Side-chain changes in an antibody against a cupin protein

The target is a quercetin dioxygenase-like cupin family protein from Inhella.

Target sequence: MITNANQSSWALQTRQVVNHRVHQAQTLAVQSGRLWLTGAGRLDAPAQDFVLERGQTLRLEPGQSVLIEALQPSDFLLAESL

Starting antibody Fv, numbered sequentially along VH and along VL: VH: EVKLVESGGGLVKPGGSLKLSCAASGFTFSDYEMSWVRQTADKRLEWVASILTGGDTDYSGSVKGRFTISRDIARNILYLQMSSLRSEDTAMYYCARWDAGPIGFSHWGQGTLVTVSS VL: DVVVTQTPLSLPVSLGDQASISCRSSEVPDNPNIIPTLEWYLQKPGQSPKLLIYKVSNRAPGVPDRFSGSGSGTDFTLKISRVEAEDLGVYYCFDSSPDVLKFGGGTKLEIK

In silico complex, binder last:
Amino acid sequence: MITNANQSSWALQTRQVVNHRVHQAQTLAVQSGRLWLTGAGRLDAPAQDFVLERGQTLRLEPGQSVLIEALQPSDFLLAESL
Amino acid sequence: EVKLVESGGGLVKPGGSLKLSCAASGFTFSDYEMSWVRQTADKRLEWVASILTGGDTDYSGSVKGRFTISRDIARNILYLQMSSLRSEDTAMYYCARWDAGPIGFSHWGQGTLVTVSS
Amino acid sequence: DVVVTQTPLSLPVSLGDQASISCRSSEVPDNPNIIPTLEWYLQKPGQSPKLLIYKVSNRAPGVPDRFSGSGSGTDFTLKISRVEAEDLGVYYCFDSSPDVLKFGGGTKLEIK
């Protein structure tokens, strides 16, 4: 369980896109739906995309910028990792 | 390499039904959202329906309740079942692949013509 | 209901001219972290539409750099810096936001 003020909940409708800049190490956890993640702002980062579904997580590192696209209605958490 | 070929268009009377098909090749069909987009005689384009990678469907308000999008993943075929057809449904119907990123409608077929006329 | 308005409807040009096409969507996302997803398509006579620009300003593979897209909020623009004969046809914008999913009415780029 991830607790306290360093967690955010997101809900995206199908096709919505968020540009998320990572300031501290975070874990993205998919609660429902399906997400497409594209790394942006790094040399050669766009060559790797991730598809995440319910129960899957991805660690995000400081300095990353990621595009998070909902492939269907999706809920996810962003939580700081210690 | 990516190829989309629509079929099943034709002349139909108001109130009638028609089923369109789109044969797809050159990509893993289940990995992509697939859509129908139509073009009326005045050249306006209208998104009609989509089937998402997970299988959920979405429809424009103008066709909701009358049209059903579906797919056969094993055969790489997209379908549009049209019912209760109206004269305003007369259009060229395109099959289009939607690329996430998002990129949009990256590939289109050549279309199949549906004419709804008494 | 949401409307996507494209202007002008007809754009007569001479070869070598700059051309500018506007697209206005009536909706702005209520979360500022959500980015606009707007594409531009070209349909040449007798052909299917072809993707030119995605995510407002990114050129699709093979699209010449004389095409540029820009905009934010509700107002978006496609510019062609020097029109060539192969650029003639009808241009469409598409707002792919989930509560929009609408094409503009089209702009016919044609020779004076």

All structures and binding effects here are computed estimates, which only experiments could confirm.

The first variant is VH Thr53→Asp, in CDR-H2, where the threonine just grazes the target's Arg34 and Leu71. It is predicted to bind more weakly than the starting design, which remains the running best. No reliable pose emerges, so any reason is tentative. Aspartate might seem a good partner for an arginine, but a charge beside a leucine may be costly to strip of water.

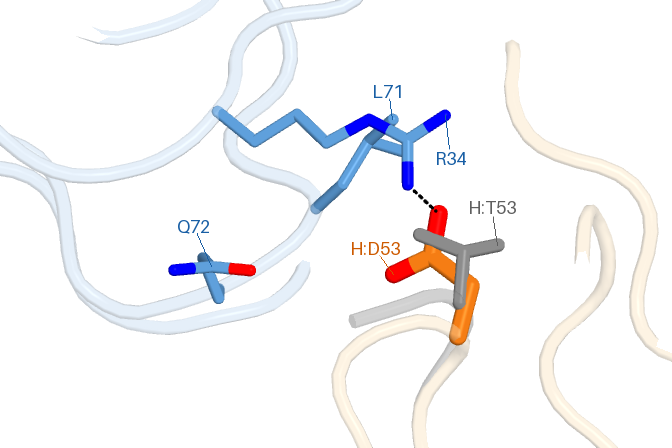
VH Thr53→Asp with target Arg34, Leu71 and Gln72, showing the old side chain in gray, the new one in orange and target residues in blue. The close-ups each come from a single predicted structure, whose polar contacts are dashed; the text follows the consensus of the predictions, so the two can differ.

VL Thr37→Ser changes a CDR-L1 residue that rests against Val17, on a target strand. Predicted binding is weaker, and the threonine stays. The model cannot place this variant with confidence. Serine keeps the hydroxyl but lacks the methyl group, which probably supplies a useful nonpolar contact with the valine.

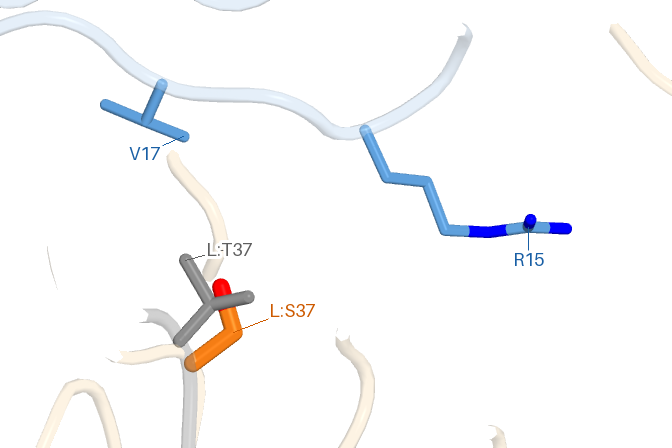
VL Thr37→Ser with target Arg15 and Val17.

In CDR-L3, VL Leu101→Pro replaces a leucine that lies against the target's Arg15. Predicted affinity increases, and this variant becomes the running best. The proline only brushes Arg15. Elsewhere, VL Ile34 gains contact with target Leu12, while VL Pro98 loses its packing against target Gln13 and Gln16. Proline restricts the backbone, so the benefit may come from a reshaped loop that seats VL differently.

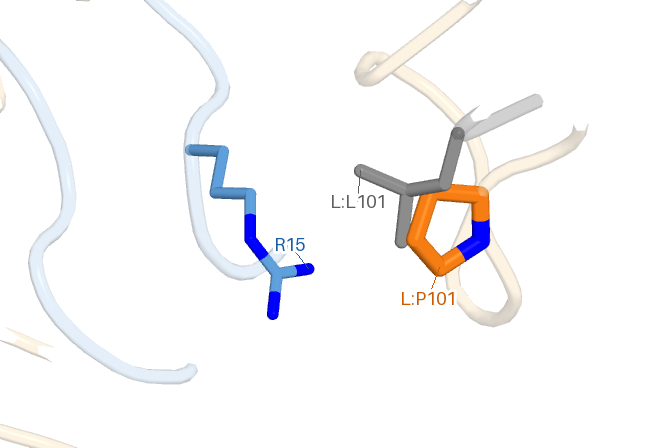
VL Leu101→Pro with target Arg15.

VH Trp98→Gln alters CDR-H3, where the tryptophan also packs against target Arg15. Computed binding goes down sharply, and the change is dropped. There is no trustworthy pose to inspect. An aromatic face can attract the positive guanidinium group of arginine, a cation–π interaction, and losing that face is a plausible cause.

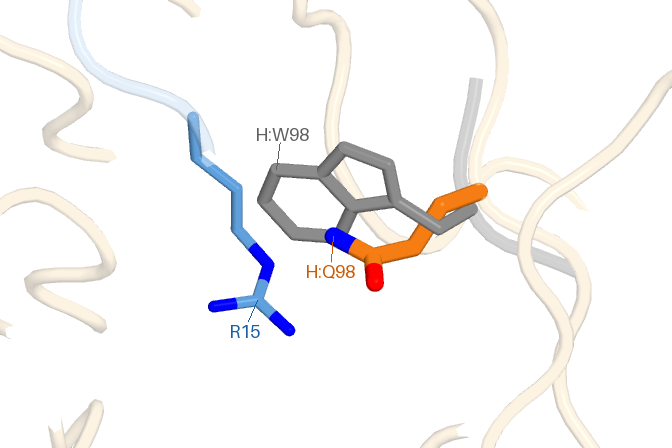
VH Trp98→Gln with target Arg15, the variant laid onto the earlier design's pose.

VL Ser97→Leu puts a larger, nonpolar side chain in CDR-L3, where the serine lightly touches target Thr14 and Gln16. Predicted binding is essentially unchanged, so the running best keeps its serine. The leucine does pack against Gln16, but covering a polar residue with hydrocarbon apparently brings little net benefit.

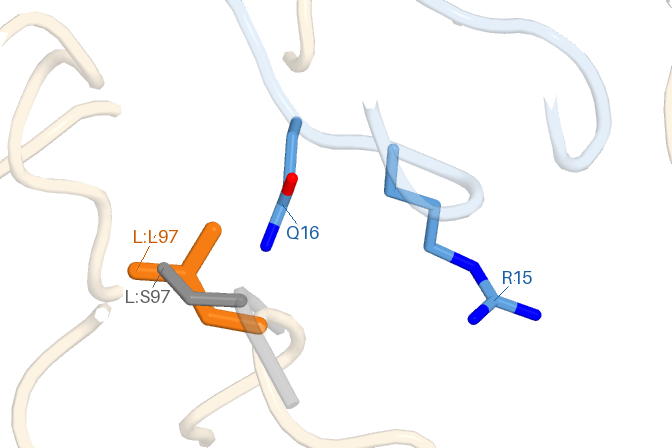
VL Ser97→Leu with target Arg15 and Gln16.

VH Trp98→Leu offers target Arg15 an aliphatic side chain in place of the indole ring it rests on. The result is a large predicted loss, and tryptophan is retained. Again the pose is uncertain. Since leucine and glutamine both fare poorly, hydrophobicity alone seems unable to substitute for a flat ring.

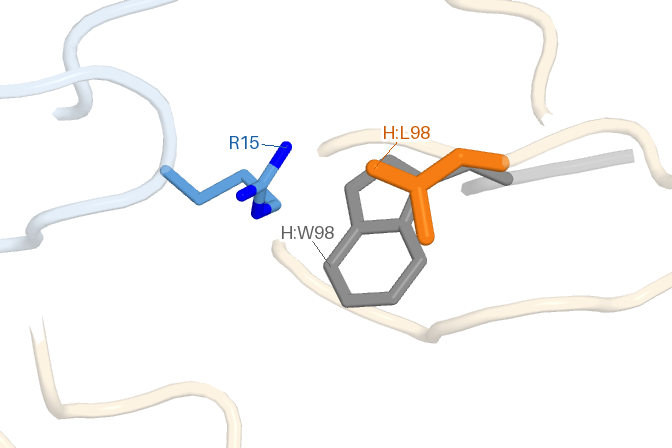
VH Trp98→Leu with target Arg15.

VH Asp56→Tyr changes a CDR-H2 residue in slight contact with Gln72, in a target loop. This variant is predicted to bind much more weakly and is set aside. It yields no dependable pose. The ring may be too bulky here, or the aspartate's charge and hydrogen bonding may help hold the antibody loop in shape.

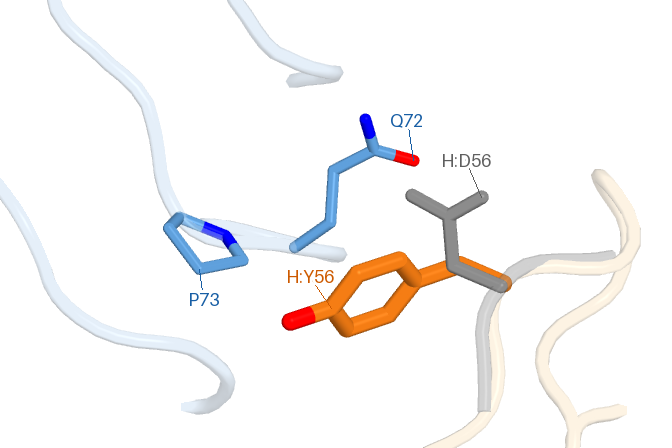
VH Asp56→Tyr with target Gln72 and Pro73, the variant laid onto the earlier design's pose.

In CDR-H3, VH Ala100→Lys lengthens a side chain that sits against the target's Trp36. Computed binding goes up, and the lysine joins VL Pro101 in the running best. It keeps the Trp36 contact and also reaches target Leu71. Its flexible hydrocarbon stem can likely lie along both while the charged tip stays hydrated. Nearby target Glu69 may favor that charge, although no salt bridge is modelled.

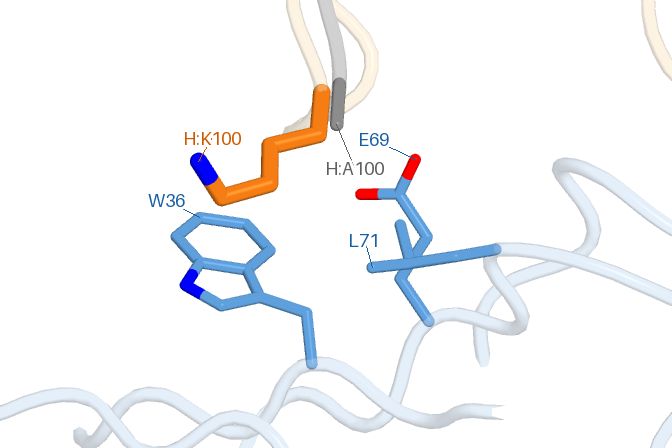
VH Ala100→Lys with target Trp36, Glu69 and Leu71.

VH Gly54→Thr adds a side chain in CDR-H2, where the glycine makes glancing contact with target Arg34 and Gln72. Predicted affinity decreases greatly, so glycine stays. The threonine forms a hydrogen bond to Gln72, but over in CDR-H3, VH Pro102 loses its packing on target Val17. A branched residue may strain a turn suited to glycine and shift the antibody, costing more than the new bond returns.

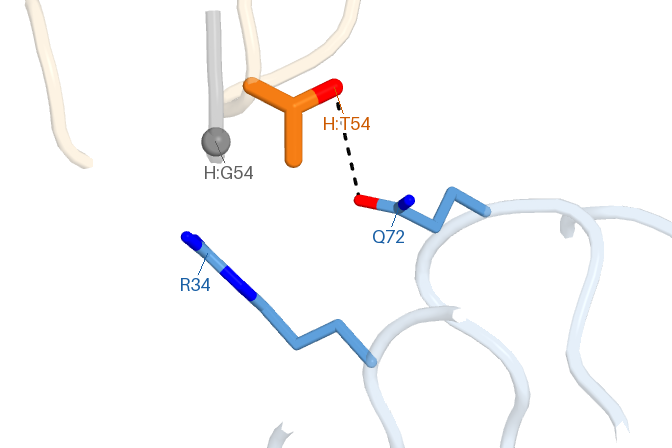
VH Gly54→Thr with target Arg34 and Gln72.

VH Trp98→Phe presents a smaller ring to target Arg15, the tryptophan's packing partner. The variant is predicted to bind more tightly and becomes the running best. Phenylalanine still packs against the arginine. Together with the glutamine and leucine results, this suggests that an aromatic face is what matters. The contacts do not explain why the smaller ring is preferred, though it may fit more easily.

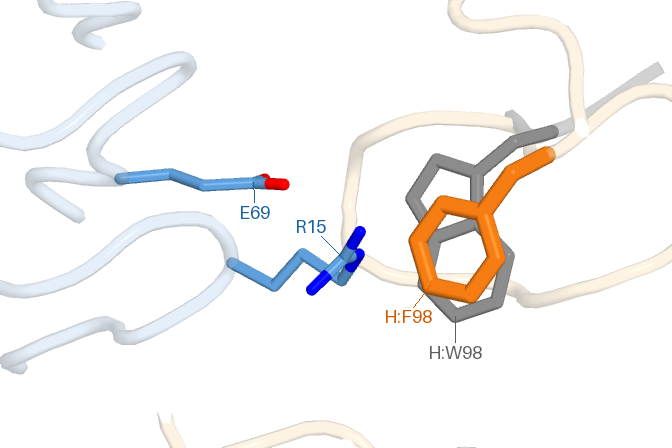
VH Trp98→Phe with target Arg15 and Glu69.

VH Leu52→Phe enlarges a CDR-H2 residue that lies against the target's loop residues Thr14 and Gln72. Predicted binding is far weaker, and leucine is kept. The phenylalanine touches the same partners, but VH Pro102 loses contact with target Glu69, and the backbone hydrogen bond from VL Ser97 to target Gln16 disappears. The rigid ring probably acts as a wedge, disturbing distant parts of the interface.

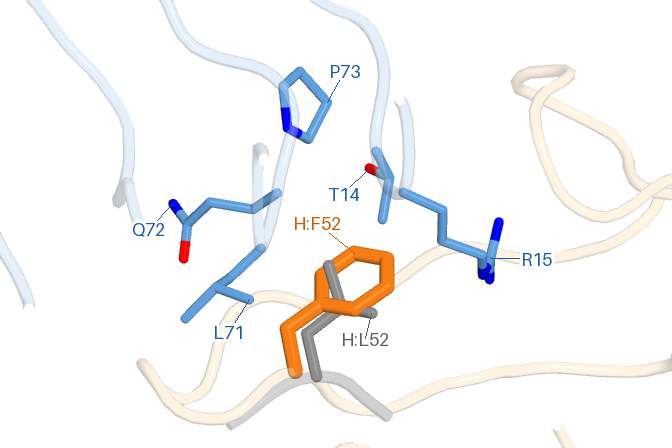
VH Leu52→Phe with target Thr14, Arg15, Leu71, Gln72 and Pro73.

VH Phe98→Leu exchanges the ring against target Arg15 for a branched side chain, now with VH Lys100 present. Computed binding goes down steeply, and phenylalanine remains. No convincing pose is found. Leucine has fared badly in both backgrounds, which strengthens the inference that this position needs an aromatic residue.

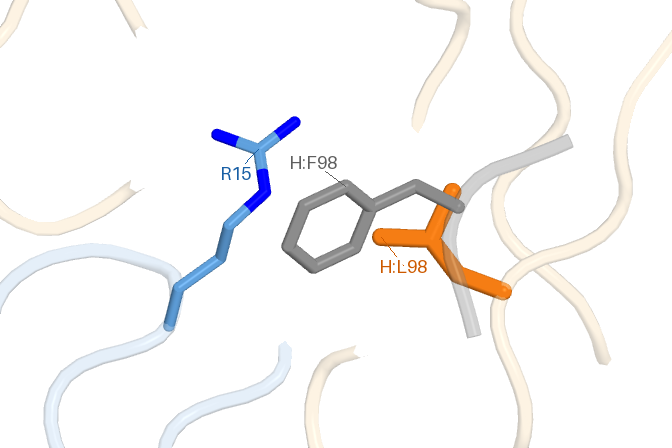
VH Phe98→Leu with target Arg15.

VH Lys100→Leu removes the charge from the residue lying along target Trp36 and Leu71. It brings a large predicted loss, so lysine is kept. Leucine touches the same residues, and the contacts alone do not account for the difference. Lysine's advantage over both alanine and leucine may lie in its slender reach, its positive charge near target Glu69, or both.

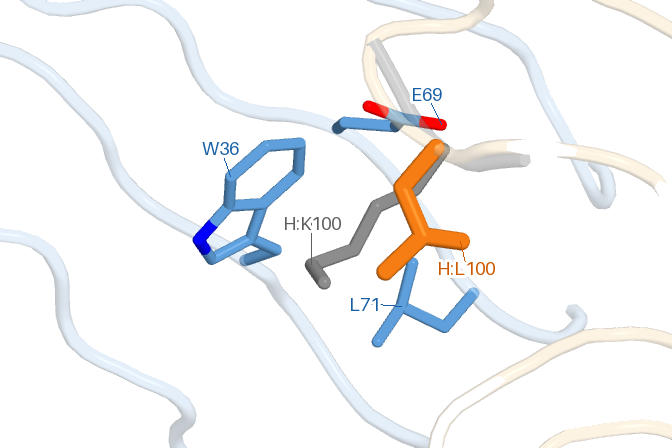
VH Lys100→Leu with target Trp36, Glu69 and Leu71.

In CDR-L1, VL Pro29→Arg replaces a proline that skims the target's Gln16. Predicted affinity decreases, and the change is not carried forward. The arginine finds no lasting partner on the target, and VL Ile34 loses its packing against Gln16. The proline probably helps by holding the loop in a shape that presents its other residues.

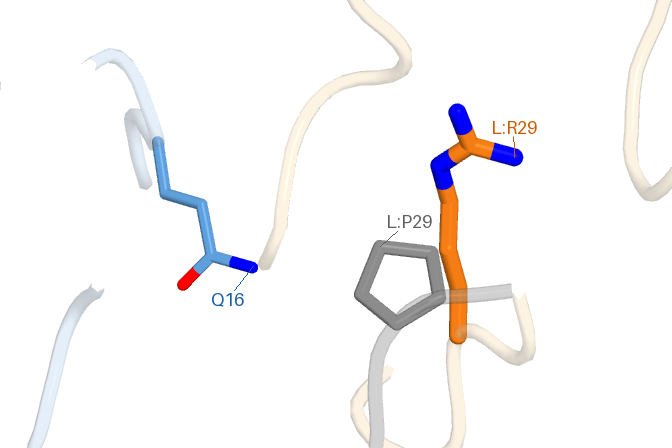
VL Pro29→Arg with target Gln16.

VH Asp56→Phe places a nonpolar ring where the aspartate grazes target Gln72. It is predicted to bind much more weakly, leaving the running best as it was. The phenylalanine packs against target Gln72 and Pro73, so the added contact does not explain the loss. As tyrosine also fares poorly, this site seems to prefer a small or charged residue to an aromatic one.

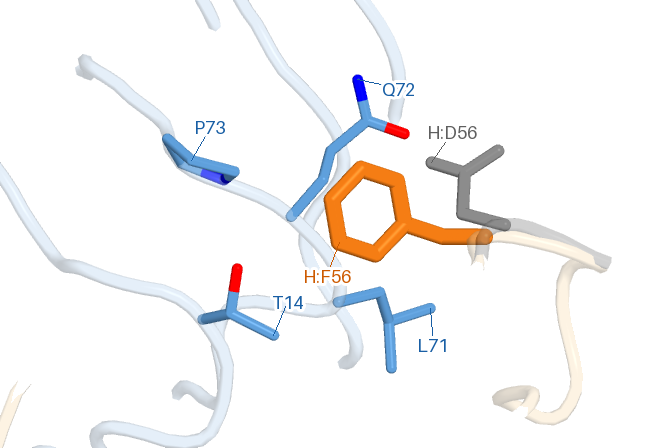
VH Asp56→Phe with target Thr14, Leu71, Gln72 and Pro73, the old binder laid onto the new pose.

The best design overall carries VH Trp98→Phe/VH Ala100→Lys/VL Leu101→Pro. It is predicted to bind far more tightly than the starting design, and its interface is modelled with moderate confidence.

Its sequence is: VH: EVKLVESGGGLVKPGGSLKLSCAASGFTFSDYEMSWVRQTADKRLEWVASILTGGDTDYSGSVKGRFTISRDIARNILYLQMSSLRSEDTAMYYCARFDKGPIGFSHWGQGTLVTVSS VL: DVVVTQTPLSLPVSLGDQASISCRSSEVPDNPNIIPTLEWYLQKPGQSPKLLIYKVSNRAPGVPDRFSGSGSGTDFTLKISRVEAEDLGVYYCFDSSPDVPKFGGGTKLEIK

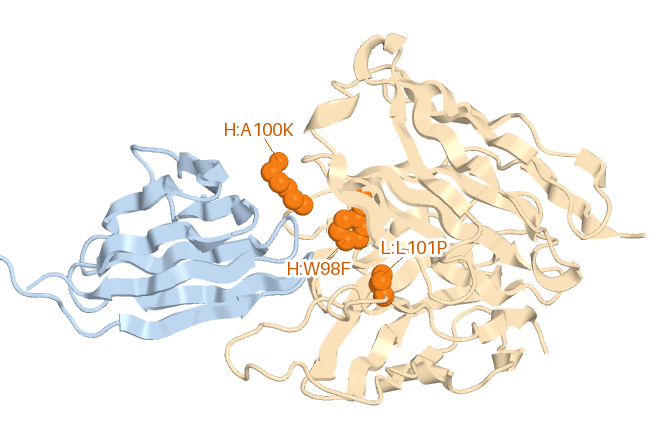
The whole final complex, with the target in pale blue, the binder in pale orange and the side chains that differ from the start as orange spheres.

The predictions favor a binder built around the target strand that carries Arg15, Gln16 and Val17. Arg15 forms a salt bridge with VH Glu33 and calls for an aromatic ring at VH 98, with phenylalanine ahead of tryptophan. Gln16 meets VL Ile34 and the backbone of VL Ser97. Val17 pairs backbone to backbone with VL Ile35 and packs against both that residue and VH Pro102. Of these antibody positions, only VH 98 and VL 97 are varied, so the other roles rest on the modelled structure.

Beside this strand, target Trp36 and Leu71 favor a long, flexible, positive side chain at VH 100, while target Glu69 hydrogen-bonds to the backbone of VH Gly101. Target Thr14 and Gln72 suit the moderate bulk of VH Leu52. In VL, the predictions favor prolines at 29 and 101, probably for loop shape, and threonine over serine at 37.

The changes to avoid are nonaromatic residues at VH 98, leucine at VH 100, and added bulk or charge in CDR-H2: a ring at VH 52 or 56, aspartate at VH 53, or threonine for the glycine at VH 54. On this target, a new contact is no assurance of stronger predicted binding, especially when contacts elsewhere are lost.